# Shaping a minibinder against an SgcJ/EcaC family oxidoreductase

The target is a Streptomyces oxidoreductase of the SgcJ/EcaC family, or possibly one domain of it.

Target sequence: MAIELTDDATKMTELYQKAFNTGDPNVVNQLYTDTAVTVWEPGNPKTGQERKDALAEFLSLKPTMNAKLRTAYVAGDAALLVVDWTIDVTGPDGTEEHHEGIGNDVLRLGEDGKWRFAIDHPFGN

Starting binder, 74 residues: SDLFQSKDPSVVFWLHAKAYRVTGQILEAKRRGRGADVADEERRVRAMLREFEKSPSRRLRRLGRRLLAALDRN

Modelled complex:
């Protein structure tokens, strides 16, 4: 399953939500730079294969994301997005749980003119 | 780490996701008749869930109770 990348940084939150909700880490990984850093576990940034493994493990829970762009700051080939998100997850006991937060995402513009996530920090402090 | 005593939403979210994943793996092994293969992991997960029951976070306290009950049923 391929996802169409965008030259518009302000569309990246919606694009990430669509990719995430496929549940397919190969789709979601298309939106990241090769050197992307994710900080989903507090204080434990992950890159490379560790980042990919963490994404796949979380998606195995079949979560559903809703995300809304709050603010975008675009400076040439870099952007900062402030994002309001929710995630709903069904537990192994069948109970659903709702989570929410405000994230800060850093984007980089690739040589192909397409934006990708360079830093994914869902609880941006 | 004192993560179990945190009310920080990011810590609570991470612990919640971790508990869902590791408890689900144990329950799946039990459903396949492989409970003996995960006995050590189950002891560690139960210890973690008991720490959740002591958390200042109501969400983690409820989660600990729910998942311990699920393990007890299987």
């Amino acid at each position: 399953m391929a996802i169409e990348l965008t030259d518009d940084a302000t569309k990246m939150t919606e694009l990430y939500q669509k990719a995430f909700n496929t549940g397919d880490p190969n789709v979601v990984n298309q939106l990241y730079t090769d050197t992307a850093v994710t900080v989903w576990e507090p204080g434990n940034p992950k890159t490379g294969q560790e980042r990919k493994d963490a994404l796949a493990e979380f998606l195995s829970l079949k979560p559903t994301m809703n995300a809304k762009l709050r603010t975008a700051y675009v400076a040439g080939d870099a952007a900062l997005l402030v994002v309001d998100w929710t995630i709903d997850v069904t537990g192994p006991d069948g109970t659903e749980e709702h989570h929410e937060g405000i994230g800060n995402d850093v984007l980089r513009l690739g040589e192909d003119g397409k934006w990708r996530f360079a830093i994914d920090h869902p609880f941006g402090n | 780490s004192d993560l179990f005593q945190s009310k920080d939403p990011s810590v609570v979210f991470w612990l919640h996701a971790k508990a869902y994943r590791v408890t689900g793996q144990i329950l799946e092994a039990k459903r396949r008749g492989r409970g003996a293969d995960v006995a050590d992991e189950e002891r560690r997960v139960r210890a973690m869930l008991r720490e959740f029951e002591k958390s200042p976070s109501r969400r983690l306290r409820r989660l600990g109770r729910r998942l311990l009950a699920a393990l007890d049923r299987n």

The target's site combines hydrophobic side chains (Phe58, Leu61, Ile87, Val89, Phe123) with His99, the loop prolines Pro42 and Pro92, and acidic residues including Glu57, Asp93 and Glu97. The binder meets it with helix 1, which includes positions 9 to 27, and helix 3, which includes positions 59 to 73. All structures and outcomes here are model predictions, and experiments might disagree.

## Step 1: P9M, F13V, L27V

Binder Phe13 rests against target Phe58, Trp85, His99 and Phe123. Pro9 grazes target Phe123, and Leu27 meets target Pro92. The modelled interface deteriorates sharply, leaving no reliable pose. Losing the well-surrounded aromatic ring is a plausible cause, though it is not tested alone.

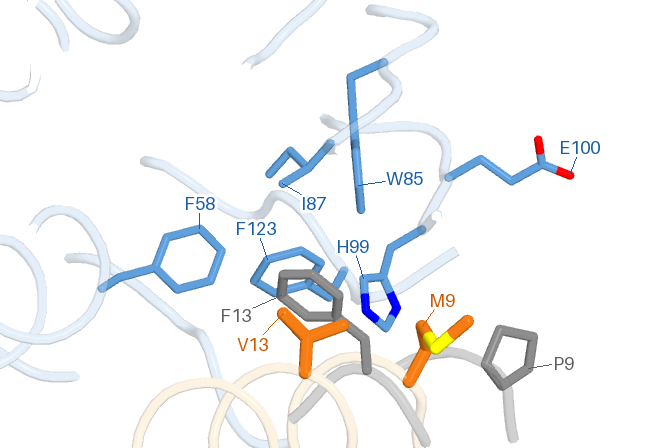
F13V and P9M near target Phe58, Trp85 and Phe123, with old side chains gray, new ones orange and target residues blue. Dashes in these pictures mark polar contacts in a single prediction; the text counts only contacts that most of the models share.

## Step 2: P9I, R21V, L67H

Pro9 skims target Phe123, Arg21 forms a salt bridge with target Glu57, and Leu67 lies against target Pro92. By the model, this variant is far less likely to bind and cannot be placed confidently. Removing both a charge pair and a nonpolar contact may explain this.

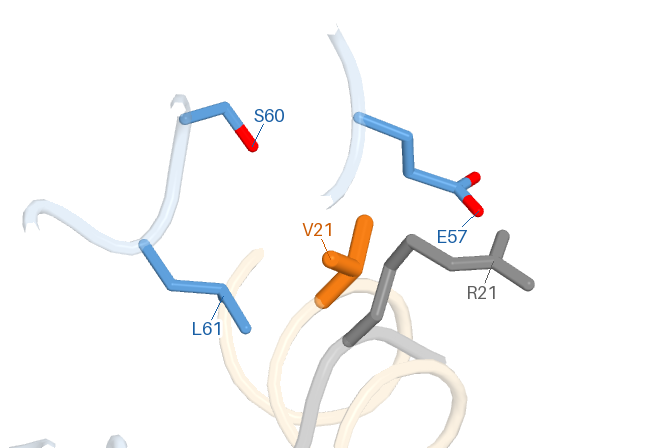
R21V beside target Glu57 and Leu61.

## Step 3: V11I, Y20I, R59T

Val11 touches target Pro42, while Tyr20 spans target Leu61, Val89 through Pro92, and Glu97. Arg59 pairs with target Glu97 and hydrogen-bonds to the His98 backbone. The modelled interface deteriorates, and the pose is uncertain. Threonine is neutral and probably too short to replace arginine's bonds, but the other changes may contribute.

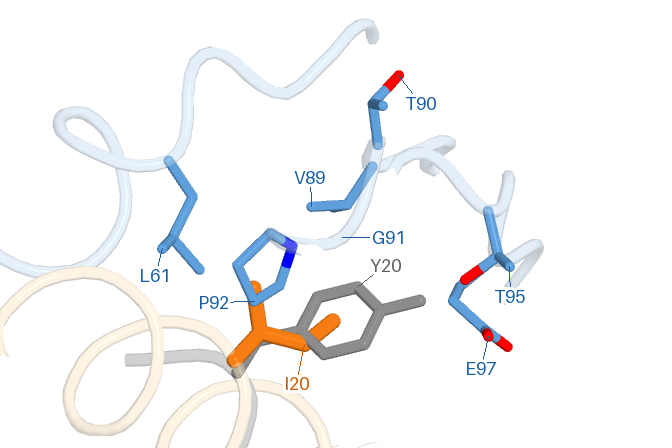
Y20I near target Val89, Pro92 and Glu97.

## Step 4: A17G, Y20T, L27K

Ala17 contacts target Phe58, and both Tyr20 and Leu27 lean on the target's Pro92 loop. Binding becomes much less likely in the model, with no dependable placement. The changes plausibly strip away hydrophobic packing, and glycine may also loosen helix 1.

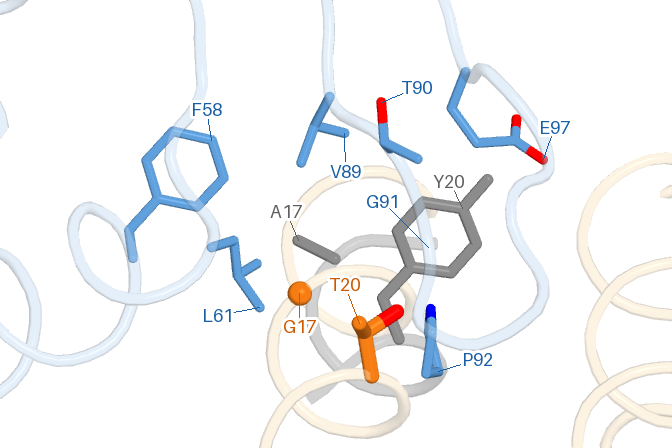
Y20T and A17G facing target Phe58, Val89 and Pro92.

## Step 5: S10R, R59N, L67M

Ser10 sits against target Phe123, Arg59 bridges to target Glu97, and Leu67 touches target Pro92. A large deterioration of the modelled interface follows. Without a trustworthy pose, crowding at position 10 and a missing salt bridge are only possible explanations.

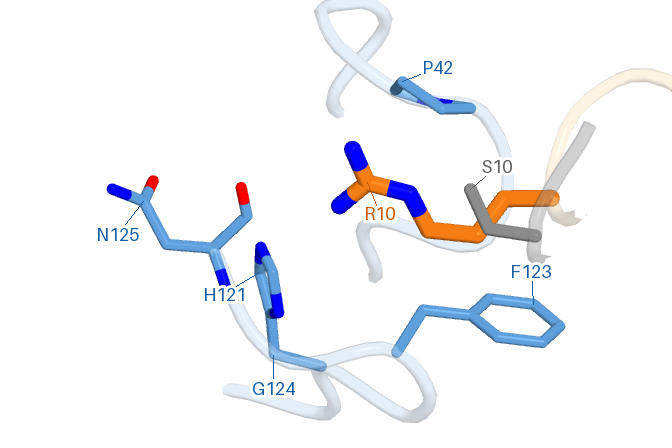
S10R near target Pro42 and Phe123.

## Step 6: S10W, H16D, R66N

Ser10 meets target Phe123, His16 contacts target Glu97 and His99, and Arg66 pairs with target Asp93 and Glu97. The model finds binding far less likely and settles on no clear pose. Adding an acid while removing a positive charge probably suits this acidic patch poorly.

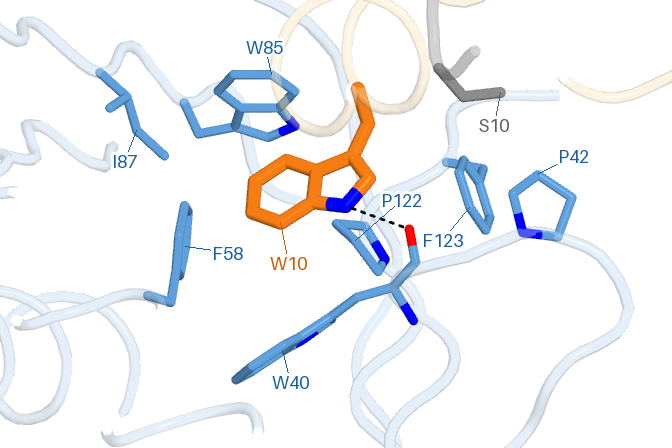
S10W near target Trp40, Pro42 and Phe123.

## Step 7: A17L

In the starting design, Ala17 touches only target Phe58. With leucine there, the modelled interface improves, and this design becomes the current lead. Leu17 reaches target Leu61 as well as Phe58, suggesting that it fills hydrophobic space left empty by alanine. Elsewhere, binder Arg66 gains a hydrogen bond to target Thr95, while binder Tyr20 loses one.

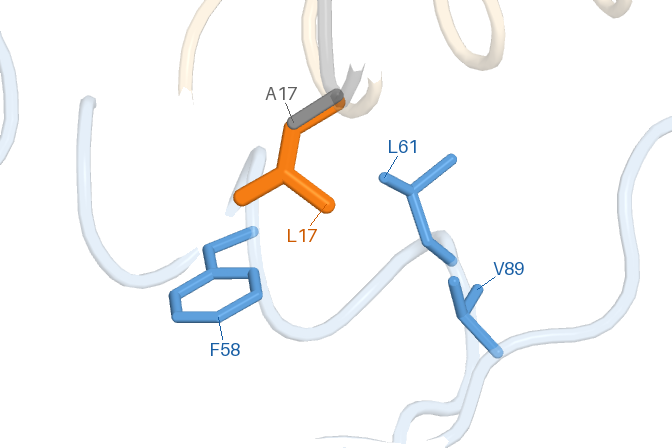
A17L beside target Phe58, Leu61 and Val89.

## Step 8: S10D, R59A, R66K

Ser10 contacts target Phe123, both arginines pair with target Glu97, and Arg66 also engages target Asp93. The variant is predicted to be much less likely to bind than the current lead. Lys66 preserves its salt bridges and Asp10 adds target Pro42, but Ala59 makes no lasting contact. The lost Arg59 bonds and the extra acid are likely liabilities.

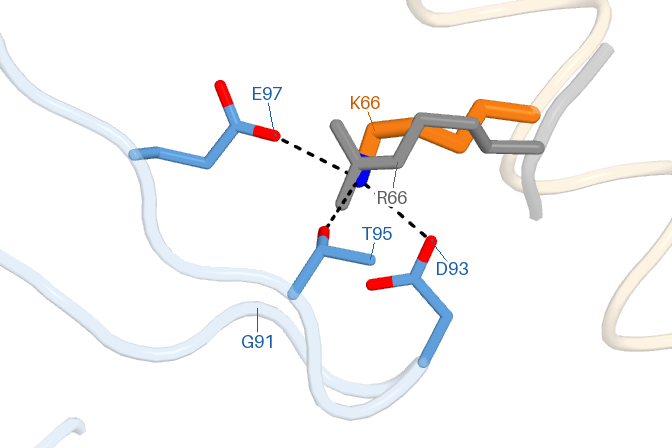
R66K near target Asp93, Thr95 and Glu97.

## Step 9: W14Y, H16Y, L17F

Trp14 lies on target Glu41 and Pro42, His16 on target Glu97 and His99, and Leu17 on target Phe58 and Leu61. The modelled interface deteriorates greatly. Yet Tyr14 and Tyr16 hydrogen-bond to target Glu41 and Glu97 respectively, and Phe17 adds target Val89 and His99. Tyr14 does lose target Pro42, but the contacts hardly explain so large a decline.

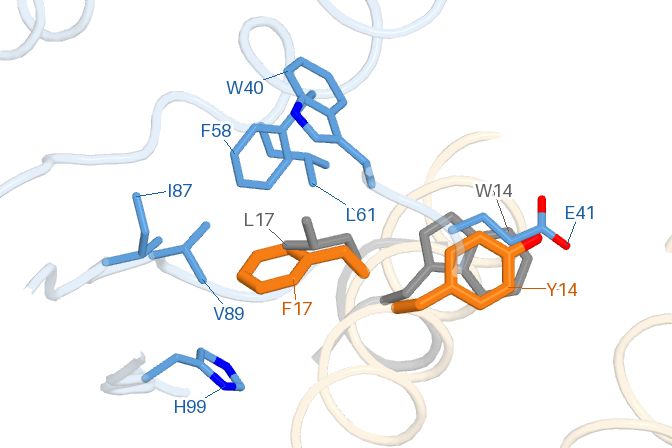
L17F and W14Y near target Glu41, Phe58 and Leu61.

## Step 10: S10A, H16A, L17M

Ser10 touches target Phe123, His16 meets target Glu97 and His99, and Leu17 covers target Phe58 and Leu61. By the model, the result is more likely to bind, so all three changes carry forward. Ala10 keeps its contact, Ala16 largely withdraws, and Met17 extends to target His99. Binder Tyr20 gains hydrogen bonds to target Glu97 and His99, perhaps using room freed at position 16.

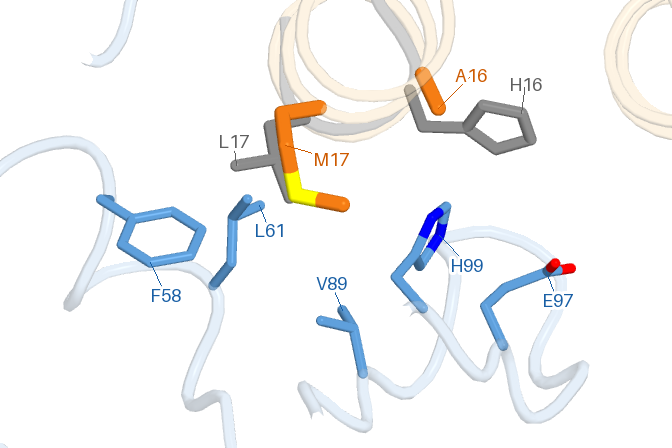
L17M and H16A near target Phe58, Glu97 and His99.

## Step 11: R21M

In the current lead, Arg21 rests against target Glu57 without a salt bridge. Predicted binding is essentially unchanged, and arginine stays. Met21 adds target Phe58 and Leu61, while binder Lys18 pairs with target Glu57. A long side chain seems sufficient here, charged or not.

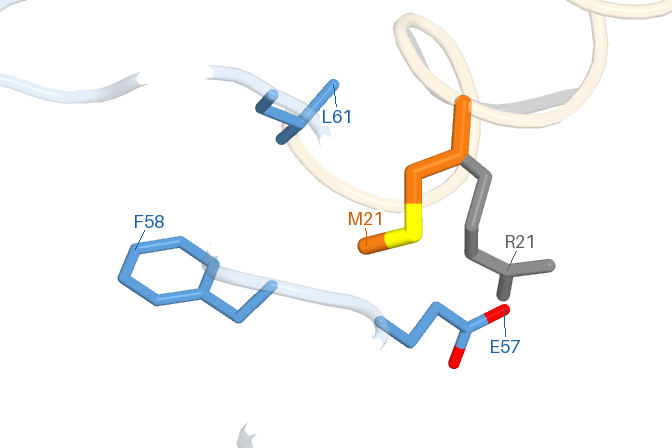
R21M beside target Glu57, Phe58 and Leu61.

## Step 12: A10W, F13Y, R66H

Ala10 meets target Phe123, Phe13 occupies the target's aromatic cluster, and Arg66 bridges target Asp93 and Glu97. The modelled interface deteriorates severely, and no convincing pose emerges. Added bulk, a buried hydroxyl or lost charge pairing could each be responsible.

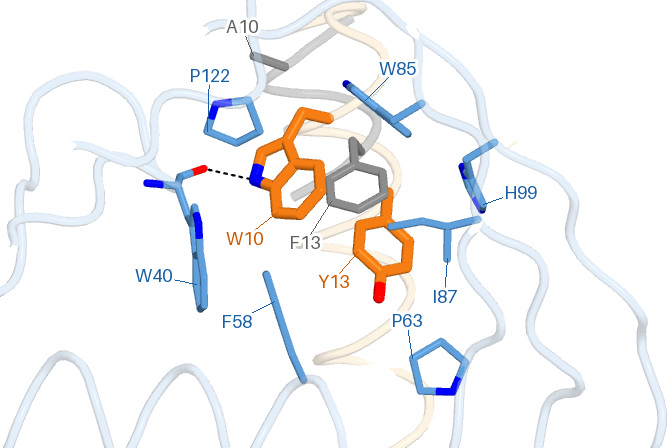
F13Y and A10W near target Trp40, Phe58 and Trp85.

## Step 13: A10W, R66H, L67K

Ala10 contacts target Phe123, Arg66 pairs with target Asp93 and Glu97, and Leu67 touches target Pro92 and Asp93. The model makes this design far less likely to bind. Trp10 spreads over target Val39 through Pro42, and Lys67 pairs with target Asp93. However, His66 forms neither salt bridge, and binder Tyr20 leaves target Pro92. These losses may outweigh the new packing.

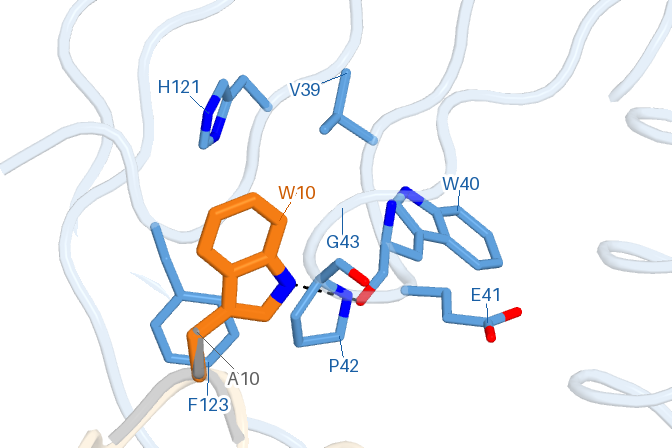
A10W near target Trp40, His121 and Phe123.

## Step 14: Y20R, L27Y, L67M

All three original side chains contact target Pro92, and Tyr20 also hydrogen-bonds to target Glu97 and His99. The modelled interface deteriorates markedly. Arg20 bonds to the target's Thr90 backbone, but Tyr27 disengages and Met67 only brushes the surface. Binder Thr23 also leaves target Pro92, and binder Arg59 loses its salt bridge. Uncovering the proline probably contributes.

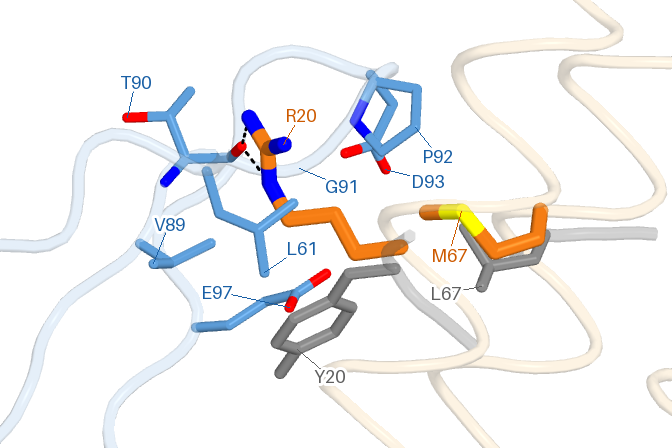
Y20R and L67M around target Thr90, Pro92 and Asp93.

## Step 15: W14N, Y20I, L67Y

Trp14 lies along target Trp40 through Pro42. Tyr20 and Leu67 flank target Pro92, with Tyr20 bonding to target Glu97 and His99. The modelled interface improves, and all three changes enter the current lead. Asn14 hydrogen-bonds to the target's Trp40 backbone, Ile20 fits against target Val89, Gly91, Pro92 and Glu97, and Tyr67 covers target Pro92 and Asp93. A new backbone bond with the proline still covered may explain the gain. Y20I also appears in the unsuccessful step 3, so context evidently matters.

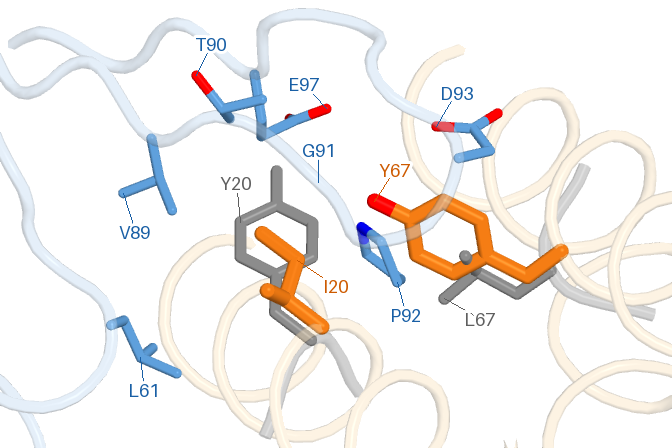
Y20I and L67Y around target Val89, Pro92 and Asp93.

## Step 16: F13Y, A16I, R73M

Phe13 nestles among target Phe58, Ile87, His99 and Phe123. Ala16 grazes target His99, and Arg73 skims target Asp93. Binding is less likely, by the model. Ile16 presses on target His99, but Tyr13 loses target Ile87 and Met73 has no stable partner. The hydroxyl may fit poorly in these largely nonpolar surroundings.

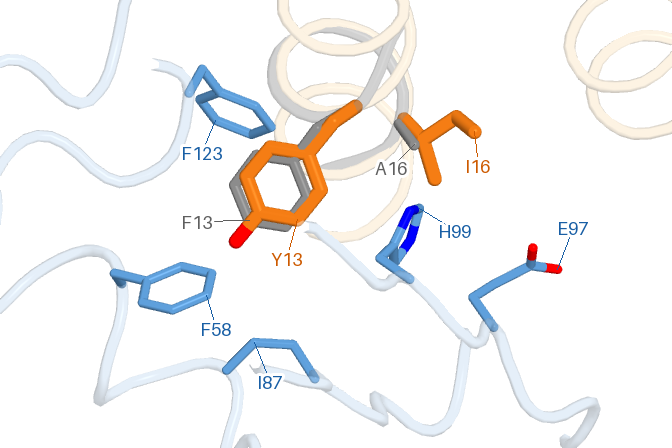
F13Y and A16I near target Phe58, Ile87 and His99.

## Step 17: Y67F

Tyr67 rests on target Pro92 and Asp93. The modelled interface holds about level, so tyrosine remains. Phe67 makes the same contacts, suggesting that the hydroxyl adds little.

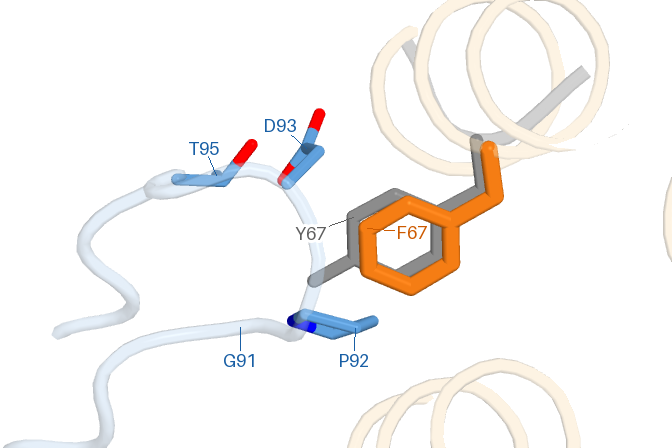
Y67F beside target Pro92 and Asp93.

## Step 18: A16E, I20E, R66K

Ala16 brushes target His99, Ile20 spans target Val89, Gly91, Pro92 and Glu97, and Arg66 now hydrogen-bonds to target Thr95. The model rates this variant much less likely to bind. Glu16 bonds to target His99 and Lys66 pairs with target Asp93 and Glu97. But Glu20 sits close to target Glu97, which loses its salt bridge to binder Arg59. Charge repulsion is a likely cause.

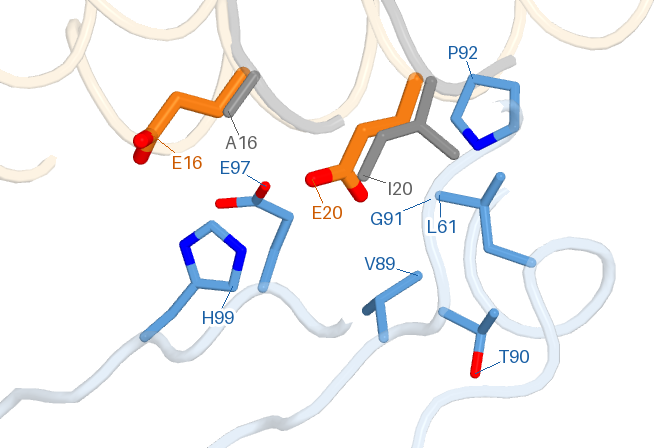
I20E and A16E near target Pro92, Glu97 and His99.

## What this target wants

The best design comes from step 15 and carries S10A, W14N, H16A, A17M, Y20I and L67Y. Its interface is confidently predicted, and by the model it is far more likely to bind than the start.

Final sequence: SDLFQSKDPAVVFNLAMKAIRVTGQILEAKRRGRGADVADEERRVRAMLREFEKSPSRRLRRLGRRYLAALDRN

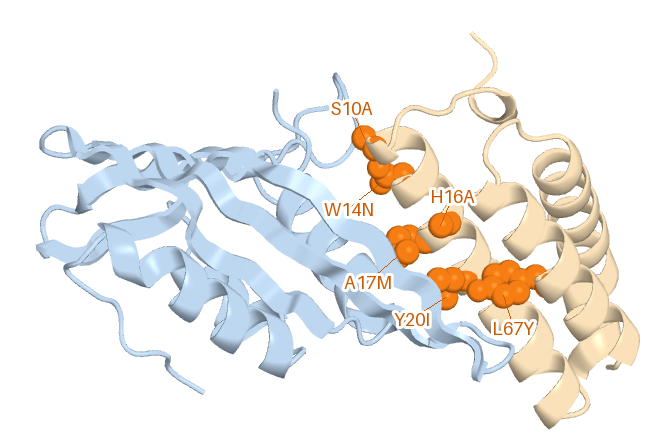
The final complex, with the target pale blue, the binder pale orange and side chains that differ from the start as orange spheres.

The predictions favor a hydrophobic face on helix 1: phenylalanine at 13 against the target's aromatic residues, leucine or methionine at 17 over target Phe58 and Leu61, and isoleucine or tyrosine at 20 beside target Val89. Only A17L shows a benefit in isolation. Alanines at 10 and 16 and a backbone-bonding asparagine at 14 belong to favorable combinations, while position 21 accepts arginine or methionine.

They also favor keeping target Pro92 covered by binder positions 20, 23, 27 and 67, with tyrosine or phenylalanine serving equally at 67. Arginines at 59 and 66 supply polar contacts around target Glu97 and Thr95.

The patterns to avoid are inferred from combined changes: acids at binder positions 10, 16 or 20, bulky residues at 10, replacements for Phe13, Arg59 or Arg66, and changes that expose target Pro92. Extra contacts alone do not guarantee a better predicted interface.